Student: The target is a DUF7674 domain-containing protein from Cytophagales: MKNEISRNELLNILANRIPEARREFMRMPDQLSVAAILNKLFDITASLISQHKFRVVKRCLLVAEDLLKEGDHDIRTSLKTVYMYRLATLLYKRDAQSEFVHFLLPIGLRTEFHRNTYPDE

The starting design is a 65-residue minibinder: MDDEEFLDDVEFGIQKLREKIEKLKKKAKGSGNKEEIRKELEEYEEMLEYLERELEEDEEEEEED

Computed backbone of the complex, before any changes:
Amino acid sequence: MKNEISRNELLNILANRIPEARREFMRMPDQLSVAAILNKLFDITASLISQHKFRVVKRCLLVAEDLLKEGDHDIRTSLKTVYMYRLATLLYKRDAQSEFVHFLLPIGLRTEFHRNTYPDE
Amino acid sequence: MDDEEFLDDVEFGIQKLREKIEKLKKKAKGSGNKEEIRKELEEYEEMLEYLERELEEDEEEEEED
Repeated sequence: MKNEISRNELLNILANRIPEARREFMRMPDQLSVAAILNKLFDITASLISQHKFRVVKRCLLVAEDLLKEGDHDIRTSLKTVYMYRLATLLYKRDAQSEFVHFLLPIGLRTEFHRNTYPDE
Repeated sequence: MDDEEFLDDVEFGIQKLREKIEKLKKKAKGSGNKEEIRKELEEYEEMLEYLERELEEDEEEEEED
């Protein structure tokens, strides 16, 4: 029963781990791609950052960390190429808010952030 | 459990924001671009105040229980 997280489980996991966003995830069509779902996760994360709701931002980052570690290939690839790419772009601005959010990053996401910041390394 | 990790991150972030504020103050002493540095400093100090308030609120809640 040790399985990687699959696309079929993704929306329920997000809704359970981020109760403040449950309605948004439960309204999404079941047929959406992993990339579309992770784009939504980013949009929610960015919105929460702009609202200074950092406790909920941390929950978004923690579930994203678990997806990076426990997701299937499609989930792990999309997390890197969609979610982390957009997050790195957002946090590169060097304002106070972005710098603090950088400190909220779990280790796996922080590693991916560095890869997106220094792509030739 | 997640709240504990968040609070640790807040404490770490406060430390790092204070370090940045010190760097900006040092830069303002030698720079002719003081207005931009002053605006940046205000932004960081406001964020620091916000985080310190968040930390105080969580500590008060824990002590009451």

How does it sit?

Tutor: All structures and outcomes here are computational predictions, not measured results. Two binder helices lie across a mostly helical site. Binder F6, F12, M47, Y50 and L51 cover a hydrophobic patch formed by target F54, F100, F103 and L104, while acidic side chains pair with target R55 and K58. This design is our reference until a variant beats it.

Student: Binder D3 forms a salt bridge with target R55, Y44 touches target A96 and hydrogen-bonds to E99, and L51 rests on target F100. Should I expect D3E, Y44F and L51Q together to boost binding?

Tutor: No, expect a steep decline. The variant finds no reliable placement. Losing a hydrogen bond or putting polar glutamine against an aromatic ring could hurt, but this variant cannot separate the causes.

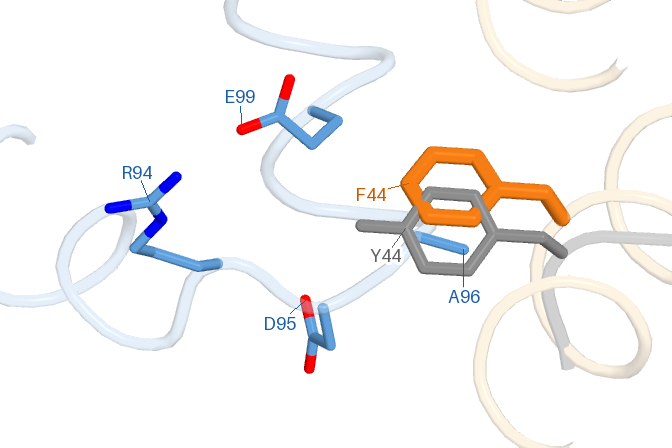
Y44F near target R94, D95, A96 and E99, with the old side chain gray, the new one orange and target residues blue. Throughout, dashed lines are the polar contacts of just the one model drawn; some don't hold up in repeat predictions, and the text doesn't count them.

Student: Binder D2 touches target L62. Would I regret ordering D2E?

Tutor: Not really; predicted binding is unchanged. The longer glutamate keeps that contact and reaches target R17 and R59, but exposed salt bridges often gain little over contact with water.

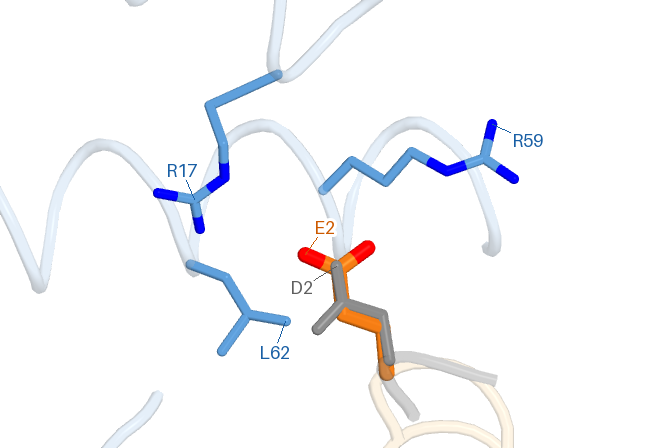
D2E with target R17, R59 and L62.

Student: Binder E62, in the second helix, has no lasting target contact. Would E62A hold on more firmly?

Tutor: No, about as firmly as before, the model suggests. Alanine makes no lasting contact either.

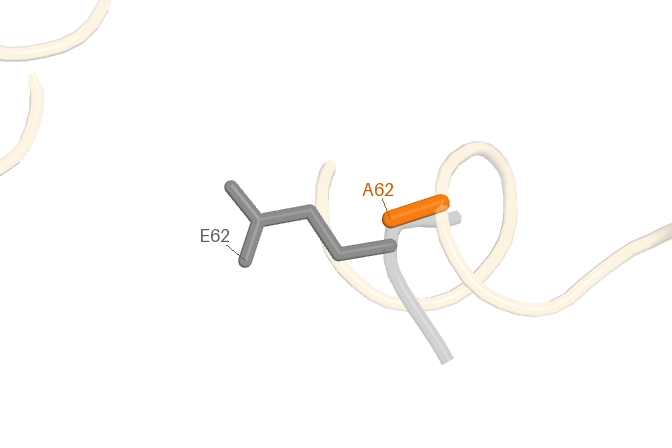
E62A, with no target residue close enough to draw.

Student: Binder L7 only grazes target R55. Would L7E make a stronger or weaker binder?

Tutor: Neither; the prediction is comparable. Glutamate pairs with R55, perhaps redundantly, since binder D3 and D58 already do so.

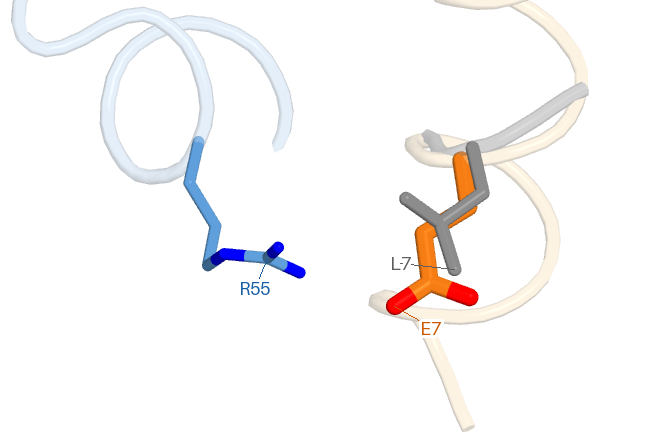
L7E with target R55.

Student: Binder K20 has no steady partner on the target. How does K20H affect the bound state?

Tutor: The modelled bound state is essentially unaltered. Histidine finds no partner either.

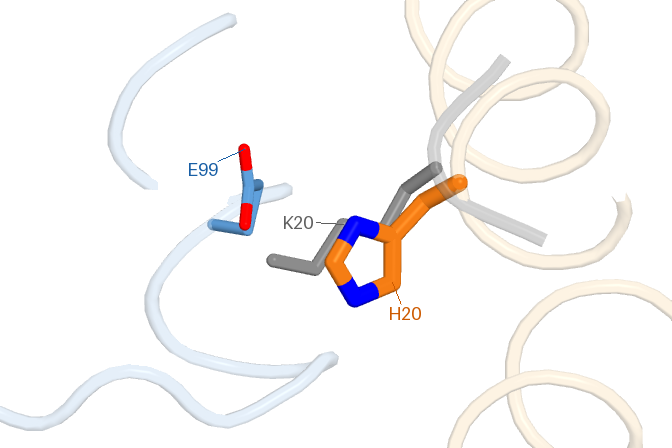
K20H near target E99.

Student: Take D3E, E42K and Y44F. Binder D3 pairs with target R55, E42 has no steady contact, and Y44 meets target A96 and E99. How does this rank against the reference?

Tutor: They look equivalent in the predictions. E3 keeps the salt bridge, K42 stays unengaged, and F44 lies against target D95, A96 and E99, so the tyrosine hydroxyl seems dispensable. Because D3E and Y44F are tolerated here, L51Q becomes the likely culprit in the first variant.

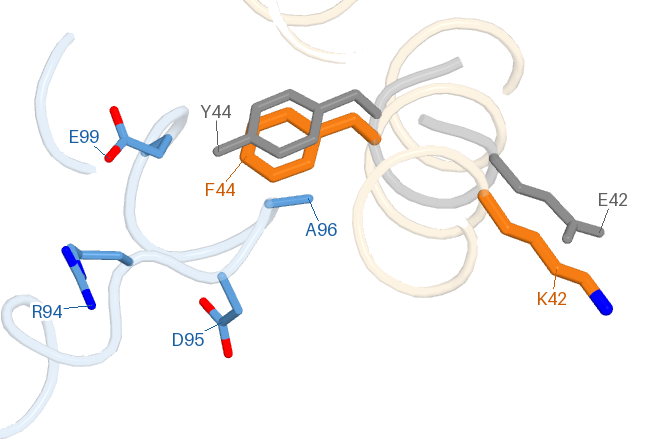
Y44F and E42K, with target R94, D95, A96 and E99.

Student: Binder Y50 lies against target H52 and F54, hydrogen-bonding to the H52 backbone. Binder E5 brushes target K58 and L62, and E54 brushes target R55. Should I expect a boost from E5K, Y50S and E54D?

Tutor: No, expect a decline. K5 loses contact, while S50 and D54 merely skim target H52. Losing the tyrosine's ring and hydrogen bond is a plausible cause, though the swaps are not separated.

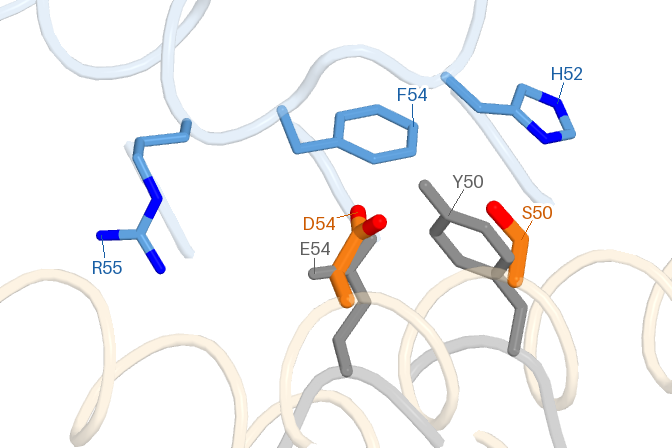
Y50S and E54D, with target H52, F54 and R55.

Student: Binder D2 touches target L62, D3 pairs with target R55, and D9 pairs with target K58 while touching L104. Would I regret D2T, D3S and D9W?

Tutor: Probably; predicted binding gets worse. T2 disengages and S3 hardly reaches R55. W9 leans on target K58 and L104, but binder F6 loses its own L104 contact. Removing acids opposite a basic surface may matter, as may crowding by tryptophan.

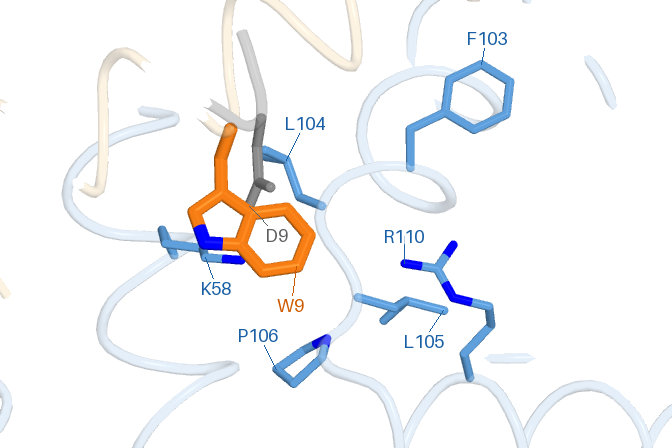
D9W with target K58, F103, L104, L105, P106 and R110.

Student: Would D2S alone, replacing the aspartate against target L62, grip more firmly?

Tutor: No, the computed grip is about the same. Serine gives up the contact, which suggests position 2 contributes little.

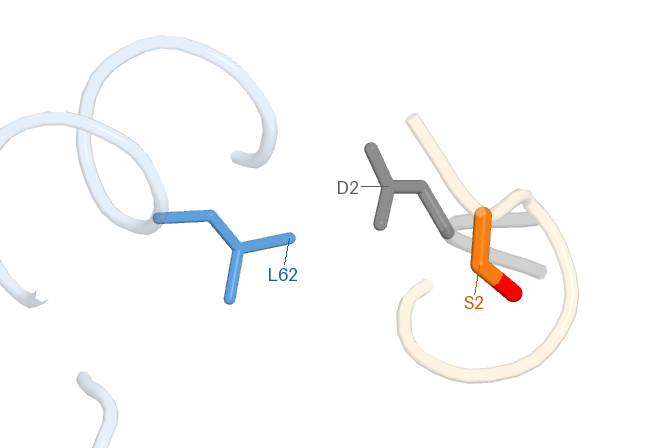
D2S near target L62.

Student: Binder F6 nestles among target F54, R55, K58 and L104. D3 pairs with target R55, and Y44 meets target A96 and E99. With D3F, F6D and Y44I, is the binder stronger or weaker?

Tutor: Much weaker, by prediction, with no dependable pose. Putting a charge in place of a well-packed ring is probably costly, but the other swaps also remove a salt bridge and another ring.

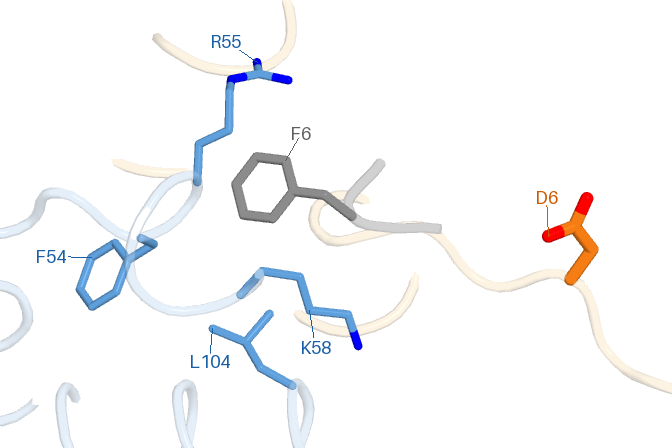
F6D, with the variant laid onto the earlier design's pose, beside target F54, R55, K58 and L104.

Student: What does Y44V alone do to the bound state, replacing the tyrosine against target A96 and E99?

Tutor: The modelled bound state is destabilised, and the placement becomes uncertain. Since phenylalanine is tolerated, the ring's reach probably matters. Valine is shorter and also less comfortable in a helix.

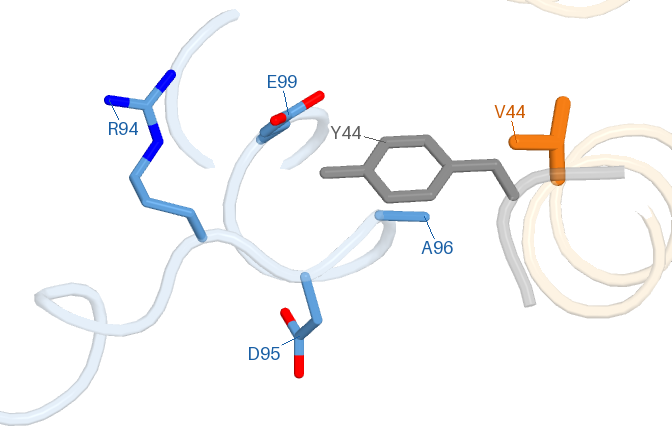
Y44V near target R94, D95, A96 and E99.

Student: Binder D58 forms a salt bridge with target R55. Which ranks higher, D58E or the reference?

Tutor: Neither; their predicted binding looks equivalent. Glutamate keeps the bridge and adds some packing against R55, so either acid seems to serve.

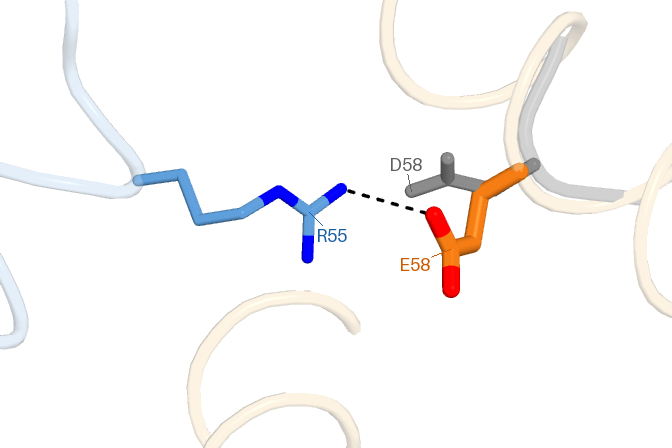
D58E with target R55.

Student: Binder L17, in the first helix, makes no steady target contact. Should I expect L17F to boost binding?

Tutor: Yes, a large boost is predicted, and this variant becomes the reference. The ring reaches target A96, E99, F100 and F103, probably filling space that leucine leaves open and burying more of the aromatic patch. Binder E54 also pairs with target R55, but that bridge appears with D2E, E62A and D58E without benefit.

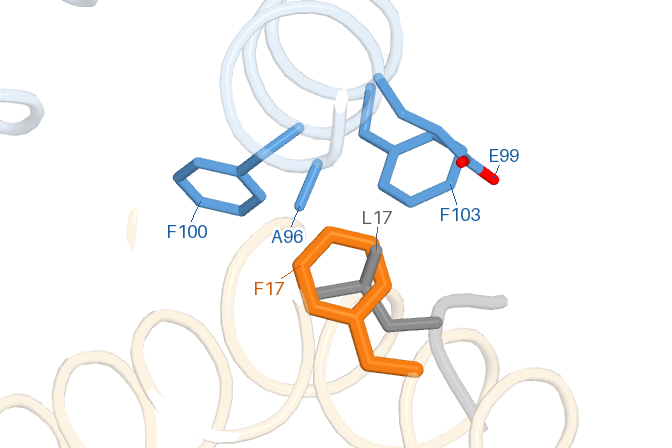
L17F with target A96, E99, F100 and F103.

Student: With F17 in place, binder D3 still pairs with target R55. Would I regret D3E?

Tutor: Not really; expect unchanged binding. Glutamate bridges to both target R55 and R59, yet once again an extra ion pair brings no evident gain.

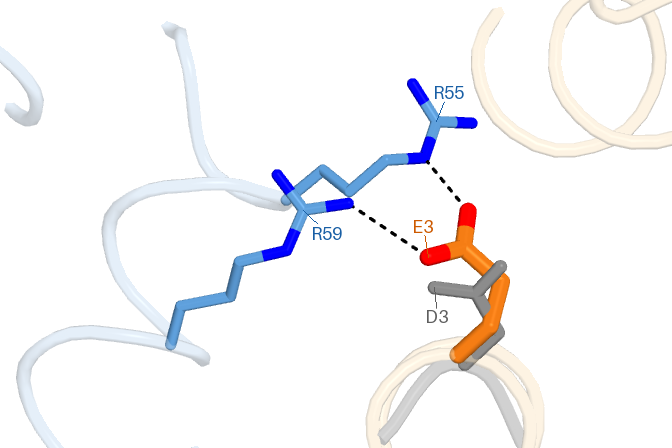
D3E with target R55 and R59.

Student: Binder E43 hydrogen-bonds to the backbone of target A96 and sits near the like charge of target D95. Would E43F hold on more firmly?

Tutor: No, far less firmly, according to the model. The ring lies against D95 and A96 and removes the repulsion, but cannot make the hydrogen bond. This polar edge seems to need an acceptor more than hydrophobic bulk.

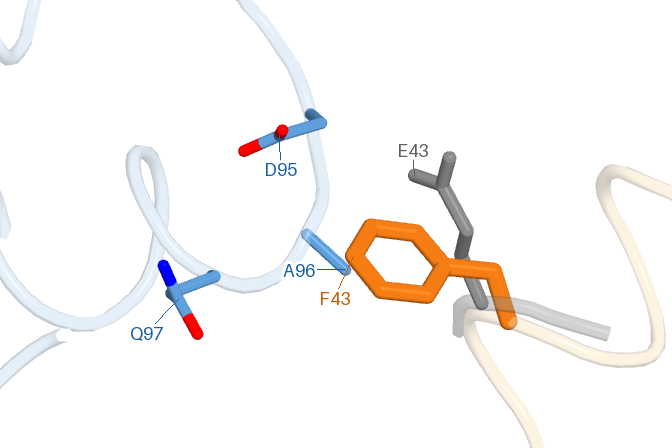
E43F with target D95, A96 and Q97.

Student: Binder M47 sits against target F54, A96 and F100. Does M47W give a stronger or weaker binder?

Tutor: Neither; it is computed to be comparable. Tryptophan keeps those contacts and adds target Q97. Methionine presumably covers this spot well enough already.

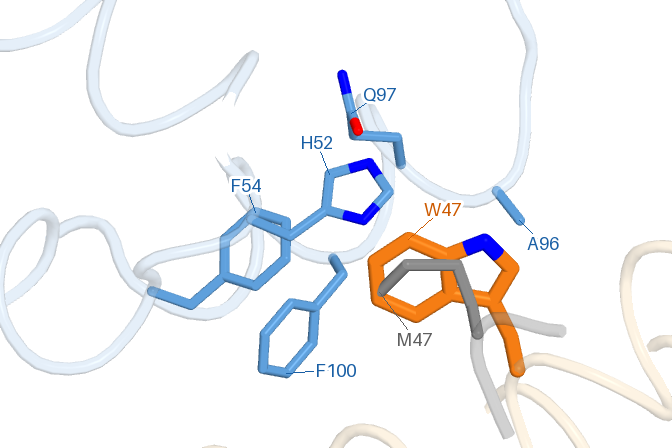
M47W with target H52, F54, A96, Q97 and F100.

Student: Binder D2 touches target L62, E43 bonds to the target's A96 backbone near D95, and E54 pairs with target R55. How do D2E, E43D and E54I affect the bound state?

Tutor: The predicted bound state is stabilised, making this the new reference. D43 keeps the hydrogen bond and fits against A96 without the close approach to D95. E2 only brushes target R59 and L62, I54 brushes R55, and binder M47 gains target H52. Eased repulsion is a plausible reason, and D2E alone was neutral earlier, but no single swap can take the credit.

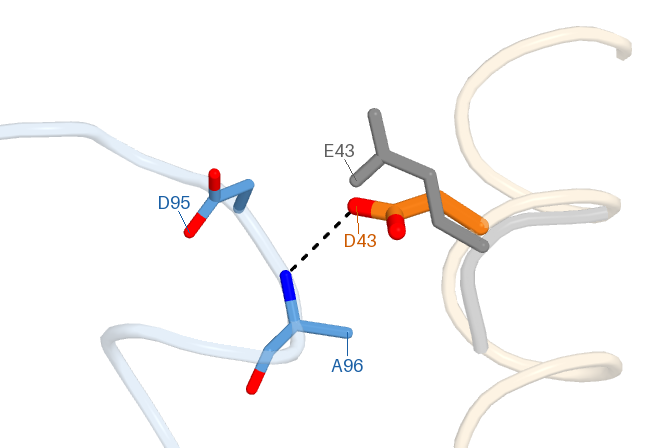
E43D with target D95 and A96.

Student: Which design is best overall?

Tutor: That one, carrying D2E, L17F, E43D and E54I. It has a confidently modelled interface and is predicted to bind far better than the start: MEDEEFLDDVEFGIQKFREKIEKLKKKAKGSGNKEEIRKELEDYEEMLEYLERILEEDEEEEEED

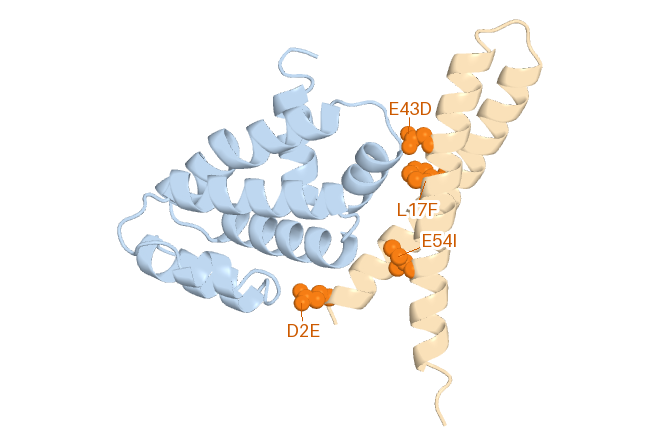
The final complex, with the target pale blue, the binder pale orange and side chains that differ from the start as orange spheres.

Student: So what does this target want from a binder?

Tutor: The predictions favor broad hydrophobic cover of target F54, F100, F103 and L104. The clearest gain comes from phenylalanine at binder position 17, alongside F6, F12, Y50, L51 and methionine or tryptophan at 47. Position 44 appears to need an aromatic ring, and 43 a hydrogen-bond acceptor for the target's A96 backbone, with aspartate in the best design.

They also favor keeping acids at binder positions 3, 9 and 58, facing target R55, R59 and K58, though extra salt bridges add little. Avoid valine at 44 and phenylalanine at 43. Small or polar replacements at 6, 50 and 51 look risky too, although that evidence comes only from combined swaps.